# Tuning a minibinder against a GIY-YIG domain-containing protein

The starting design is a 74-residue minibinder that lays its first and third helices across the strands of a GIY-YIG domain-containing protein, also reaching a neighboring helix and the C-terminal loop. Every structure and binding effect here comes from computation, and none is measured.

Target sequence: MAYVYIVECRDKTLYTGWTTDIERRVNQHNKGEGAKYTRARRPVVLKYFEEFDTNREAMKRECEIKKLSRQDKIKLFDYN

Starting binder: SRASRILIGAFQAMMRIAKRGARPATRMTEGEVRRAMERVVRRARRALNRKERRLLRFFYEQVVYEYRQYLAAQ

Here is the predicted structure of the unmutated complex.
Amino acid sequence: MAYVYIVECRDKTLYTGWTTDIERRVNQHNKGEGAKYTRARRPVVLKYFEEFDTNREAMKRECEIKKLSRQDKIKLFDYN
Amino acid sequence: SRASRILIGAFQAMMRIAKRGARPATRMTEGEVRRAMERVVRRARRALNRKERRLLRFFYEQVVYEYRQYLAAQ
């Protein structure tokens, strides 16, 4: 079981990643043990995720989402 | 998977409650937001195992944090 996820940083920028454990990964980001980008922009909060059967599928989806504009990423987590 | 759809749906439902509750026109107190989200959690957890219920509770706390941020930005 693997996940692609989007977190929002303190500066309102978006960070996309993949993980096998969302809770552990978000906590790592907020401890400063995650990516360099998020370390400088803590705290981060989970905005979106998708589940996949394999790591490969999650990594492929991560690449796809990273190519989206900010507006298109925000459309993924339309809460209305 | 079925559990995945339930978790995603529950997360999105709680985020809608928090966002709407922070807006002036539909303002809810944190207590009201928590109670509404607890109803979402109760419905969702029926179909979830222990590990998935832990993740659902983590999502609940993420959304409470987000509500506070939405509210502060008003």

On binder helix 1, Ile8 rests against target Phe49, while Phe11 spans target Leu46, Lys47 and Phe49. The binder's Gln12, Met15 and Arg16 gather around target Tyr79. On helix 3, Arg54 and Phe58 meet the target helix around Glu23, and binder Phe59, Gln62, Tyr65 and Glu66 line the strand running from target Val45 to Phe49.

Each step mutates the binder and is compared with the reference, the best design up to that point.

## 1. What does Ile8→Leu do on helix 1?

Result: Predicted affinity increases sharply, and this variant becomes the reference.

Isoleucine contacts target Phe49, whereas leucine reaches Tyr48 as well. Moving the branch farther from the backbone may suit this aromatic patch. Binder Arg16 also gains a hydrogen bond to the backbone of target Asp78.

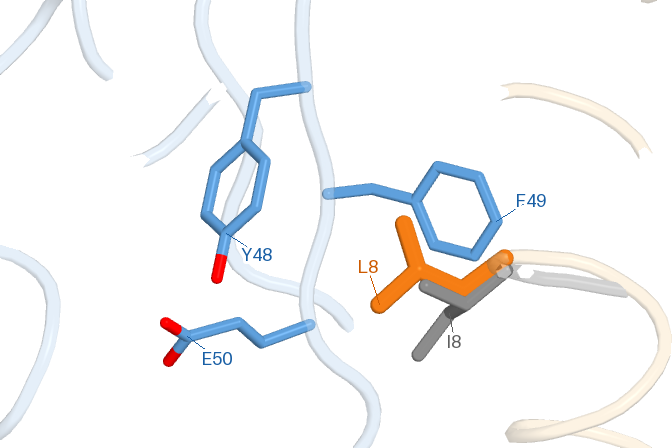
Ile8→Leu beside target Tyr48, Phe49 and Glu50, with the old side chain gray, the new one orange and target residues blue. Here and below, any dashes link polar atoms that lie close in one sampled model; a bond that most other predictions lack is treated as absent in the text.

## 2. How does Phe59→Leu fare on helix 3?

Result: The mutation is computed to be favorable and joins Leu8 in the reference.

Phenylalanine touches target Leu46 and Phe49, and leucine keeps only Phe49. The smaller hydrophobic side chain may fit more comfortably, but the contacts alone do not explain the gain.

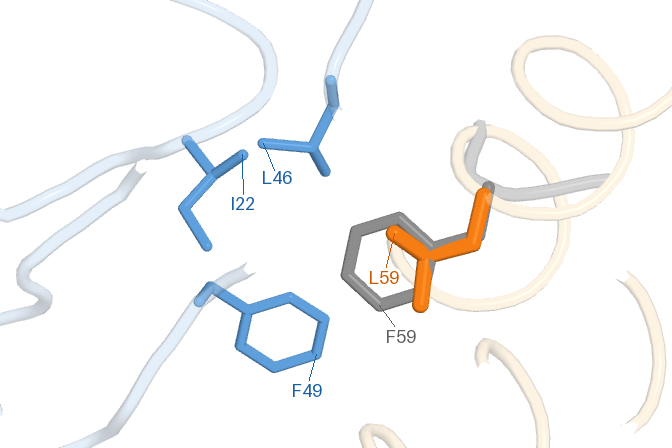
Phe59→Leu near target Ile22, Leu46 and Phe49.

## 3. What happens with Leu8→Ile now that Leu59 is in place?

Result: Computed binding goes down, so the reference keeps Leu8.

Position 8 gives up target Tyr48, mirroring step 1. Binder Leu7 also loses target Phe49, and binder Gln12 loses its contact with target Tyr79 and its hydrogen bond to the Phe77 backbone. The branching here seems to influence how helix 1 sits.

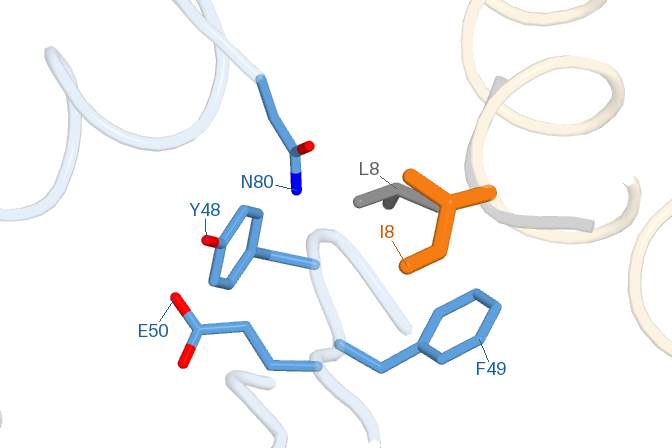
Leu8→Ile with target Tyr48, Phe49, Glu50 and Asn80.

## 4. What comes of pairing Leu55→Ile with Tyr65→Trp?

Result: The modelled interface deteriorates badly, and neither mutation is kept.

On helix 3, residue 55 only grazes the target in either form. Trp65 retains tyrosine's contact with target Val45 and adds Pro43, but binder Gln62 loses Val45. The larger ring or the beta-branched isoleucine could disturb the helix's fit, and their effects cannot be separated.

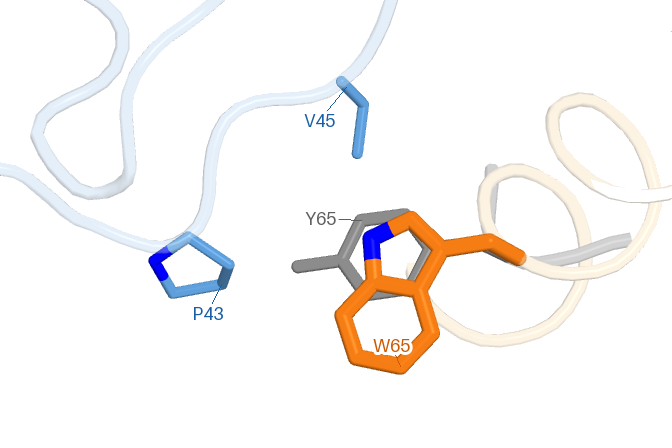
Tyr65→Trp beside target Pro43 and Val45.

## 5. How does the interface respond to Leu8→Thr and Arg54→Glu?

Result: The modelled interaction gets much weaker, leaving the reference unchanged.

Small, polar threonine only brushes target Phe49, where leucine covers it and Tyr48. On helix 3, Glu54 replaces a salt bridge to target Glu23 with a like charge. Binder Arg16 also lets go of target Asp78. Either mutation could account for the drop.

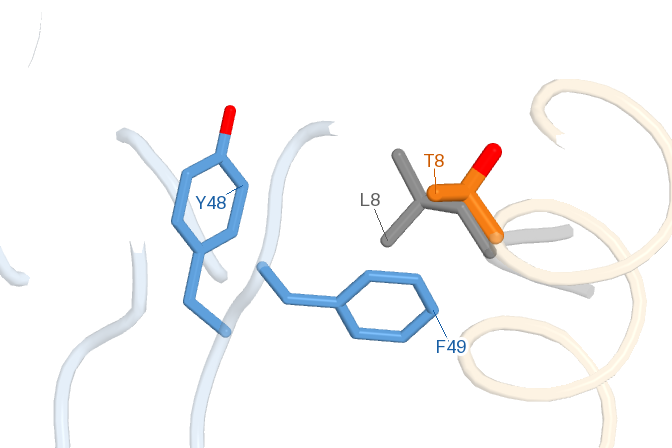
Leu8→Thr next to target Tyr48 and Phe49.

## 6. What do Phe11→Gln and Arg16→Glu do together?

Result: Predicted affinity decreases steeply, and the pair is dropped.

Gln11 hydrogen-bonds to the backbone of target Leu46 but gives up the ring's packing across Leu46, Lys47 and Phe49. Glu16 finds no lasting partner, whereas arginine lies against target Tyr79 and holds Asp78 by a salt bridge and a backbone hydrogen bond. Lost burial and reversed charge may both contribute.

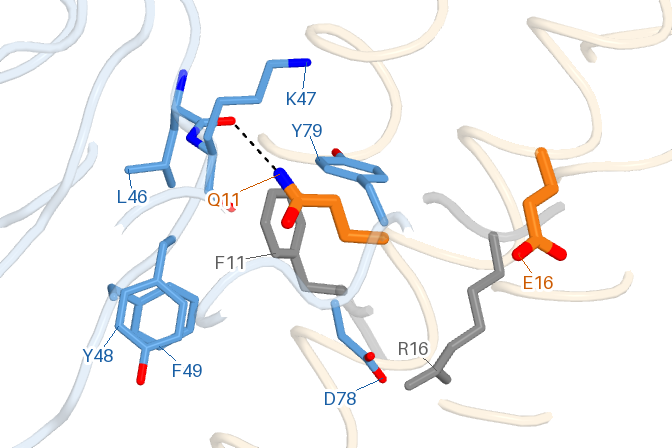
Phe11→Gln and Arg16→Glu with target Leu46 through Phe49, Asp78 and Tyr79.

## 7. What difference does the hydroxyl of Phe11→Tyr make?

Result: It is computed to be strongly unfavorable, so Phe11 stays.

Tyrosine keeps target Lys47 and hydrogen-bonds to the Leu46 backbone, but no longer nestles against Leu46 or Phe49. Binder Gln12 and Arg16 also lose their polar links to target Phe77 and Asp78. Satisfying the hydroxyl probably pulls the ring out of its hydrophobic seat.

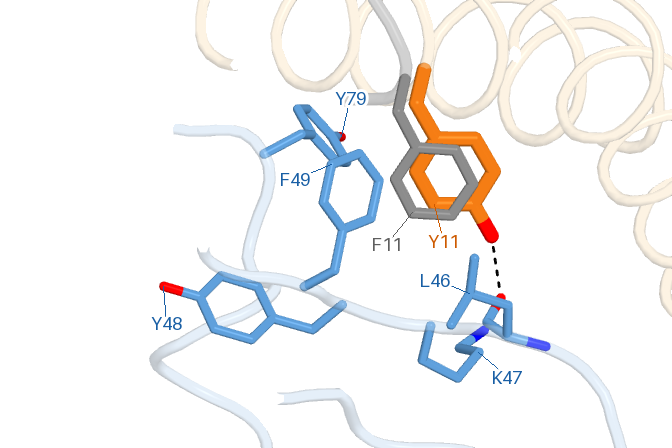
Phe11→Tyr among target Leu46 through Phe49 and Tyr79.

## 8. Where do Phe11→Ile and Tyr70→Ser lead?

Result: Computed binding goes down a long way, and the reference stands.

Isoleucine is hydrophobic but reaches only target Phe49, leaving Leu46 and Lys47. On helix 3, the short Ser70 lacks tyrosine's hydrogen bond to target Lys47. The links to target Phe77 and Asp78 vanish again. Step 7 makes position 11 a suspect, though either mutation may matter.

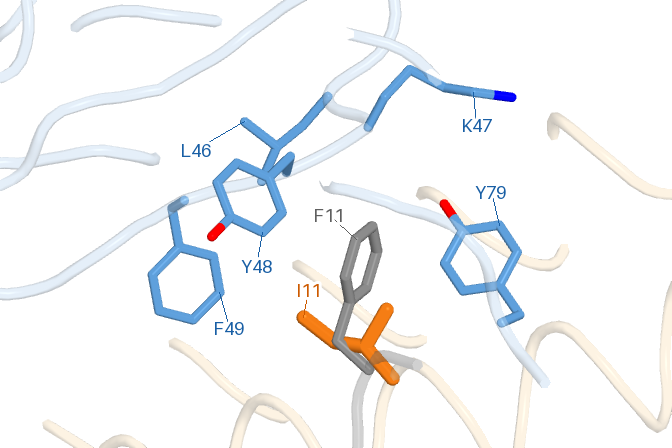
Phe11→Ile facing target Leu46 through Phe49 and Tyr79.

## 9. What is the effect of Gln12→Tyr with Tyr70→Gln?

Result: The pair is computed to be highly unfavorable and is set aside.

Tyr12 lies against target Tyr48 and Tyr79 but lacks glutamine's hydrogen bond to the Phe77 backbone. Gln70 loses the bond to target Lys47, while binder Arg16 and Lys19 release target Asp78 and Asn80. The added aromatic contact apparently cannot offset these losses.

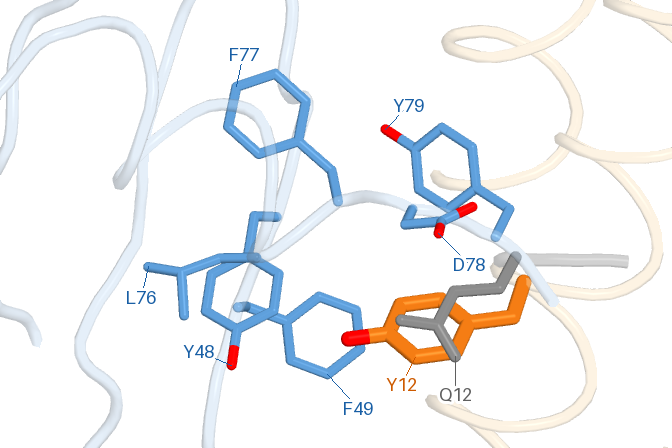
Gln12→Tyr near target Tyr48, Phe49 and Leu76 through Tyr79.

## 10. How about Gln12→Ser with Lys19→Leu?

Result: Predicted affinity is about the same, and the reference is retained.

Ser12 loses the bond to target Phe77 and only skims Asp78 and Tyr79. Farther along helix 1, Leu19 touches target Tyr79, where lysine touches Asn80. The changes may compensate, or both may matter little.

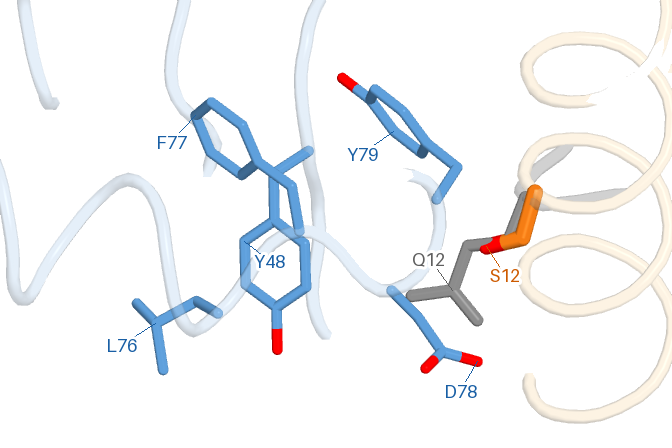
Gln12→Ser beside target Tyr48 and Leu76 through Tyr79.

## 11. What happens when Leu8→Ile accompanies Glu66→Ser?

Result: The modelled interface improves, and both mutations enter the reference.

On helix 3, Glu66 touches target Val45 and forms a salt bridge with Lys47, but sits close to the negative charge of target Glu8. Neutral serine hydrogen-bonds to Lys47 without that conflict. Binder Ile8 keeps target Phe49 and trades Tyr48 for Glu50, and binder Lys19 gains a salt bridge to target Asp78.

Because Leu8→Ile alone lowers computed binding from the same reference in step 3, Ser66 is the likely source of the gain, plausibly by relieving repulsion.

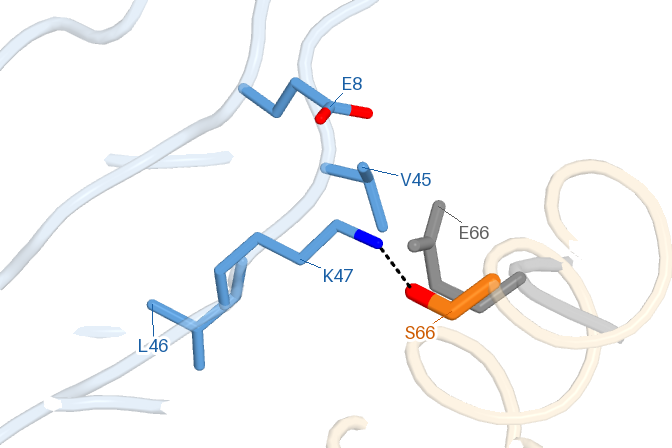
Glu66→Ser with target Glu8, Val45, Leu46 and Lys47.

## 12. What does Phe58→Asn do opposite the target helix?

Result: Predicted affinity decreases greatly, so Phe58 remains.

Phenylalanine lies across target Glu23 and Val26, a surface that small, polar asparagine probably cannot cover. The variant cannot be placed reliably on the target, so its contacts are unknown.

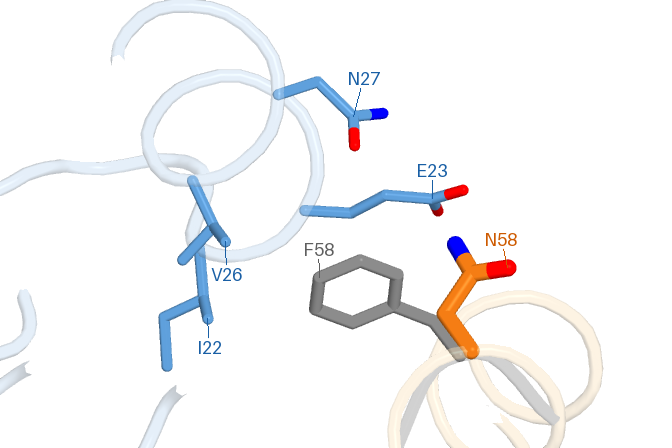
Phe58→Asn, overlaid on the reference's pose, near target Ile22, Glu23, Val26 and Asn27.

## 13. How does the binder take Tyr65→Ala?

Result: Computed binding hardly moves, and the reference keeps Tyr65.

Alanine still touches target Val45. Binder Gln62 loses that residue, but binder Gln69 picks it up and hydrogen-bonds to target Lys47. The ring appears dispensable.

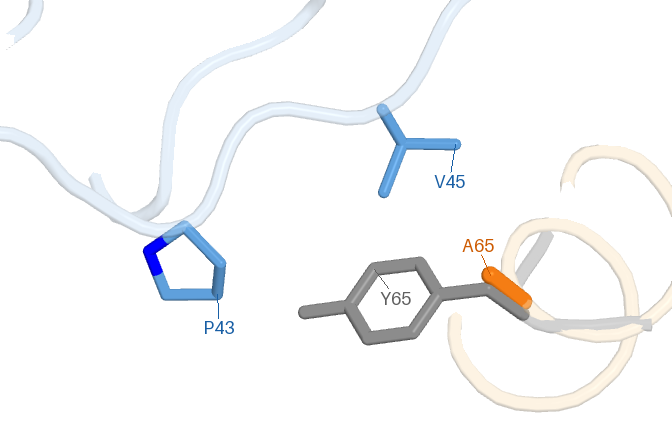
Tyr65→Ala next to target Pro43 and Val45.

## 14. What does a larger side chain do in Gln12→Trp?

Result: The modelled interaction is essentially unchanged, and the mutation is not carried forward.

Tryptophan contacts target Tyr79 just as glutamine does, while binder Ser1 loses a hydrogen bond to target Glu51. The extra bulk seems to find no new partner.

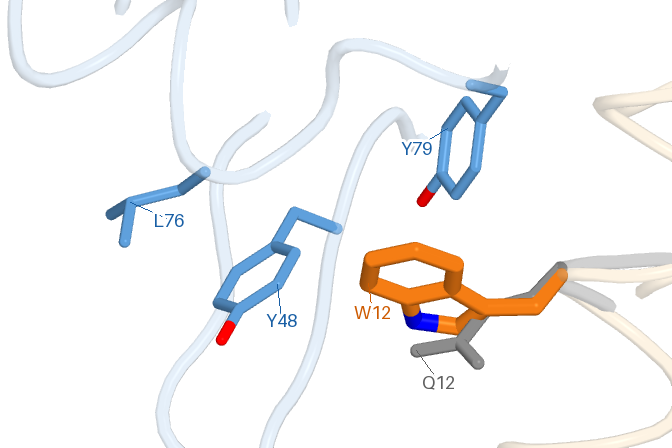
Gln12→Trp near target Tyr48, Leu76 and Tyr79.

## 15. What does adding a charge with Tyr65→Asp do?

Result: The modelled interaction gets weaker, and Tyr65 stays.

Aspartate keeps the contact with target Val45 while binder Gln62 loses it. Alanine does the same with no predicted penalty, so these contacts do not explain the drop. A charge beside a hydrophobic valine, or aspartate's low helix propensity, might.

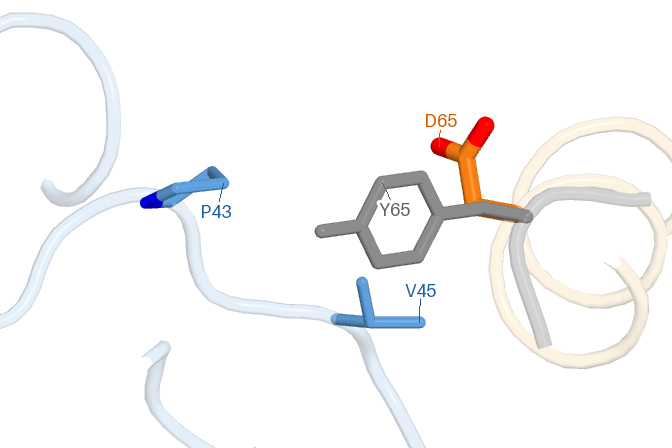
Tyr65→Asp beside target Pro43 and Val45.

## 16. How do Gln12→Gly and Met15→Trp combine?

Result: Predicted affinity stays roughly level, and the reference is unchanged.

Glycine gives up most of glutamine's contact with target Tyr79. Trp15 keeps methionine's contact there and extends to target Lys47, which loses its hydrogen bond to binder Ser66. Gains and losses may cancel.

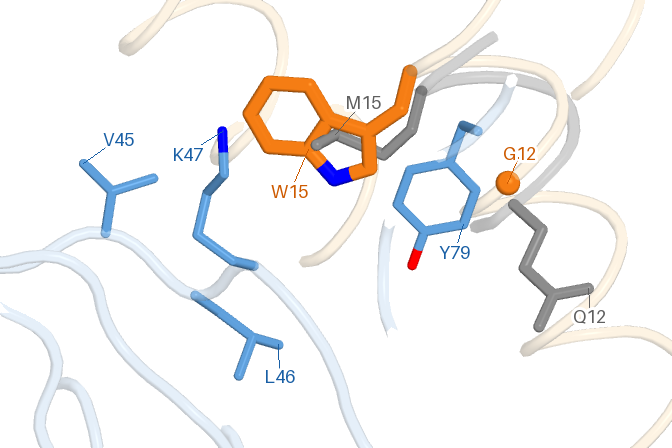
Gln12→Gly and Met15→Trp with target Val45, Leu46, Lys47 and Tyr79.

## What this target wants from a binder

The best design is the one from step 11, with much higher predicted affinity than the start and a confidently modelled interface. Position 8 is back to isoleucine, so the net mutations are Phe59→Leu and Glu66→Ser.

Final binder: SRASRILIGAFQAMMRIAKRGARPATRMTEGEVRRAMERVVRRARRALNRKERRLLRFLYEQVVYSYRQYLAAQ

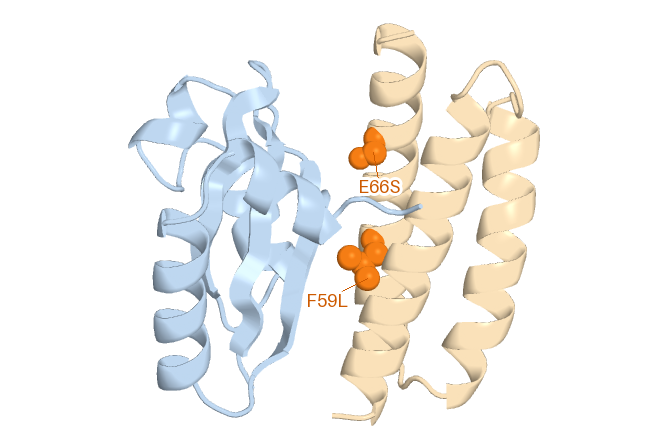
The final complex, with the target pale blue, the binder pale orange and side chains that differ from the start as orange spheres.

The predictions favor a hydrophobic center built from the binder's Phe11, Leu59 and residue 8 around target Phe49, with binder Phe58 covering target Glu23 and Val26. At position 8, leucine beats isoleucine in direct comparisons, though it is untested alongside Ser66. At 66, they favor a small, neutral side chain that can hydrogen-bond to target Lys47.

Binder Arg54 and Arg16 lie near the target's acidic Glu23 and Asp78 and look worth keeping, although their charge reversals are tested only with other mutations. The same caution applies to replacing binder Tyr70. There is more freedom at binder position 12, which tolerates tryptophan, and at 65, which tolerates alanine.

The predictions argue against polar replacements for binder Phe11 or Phe58, even when one adds a hydrogen bond, and against acidic side chains at binder positions 65 and 66.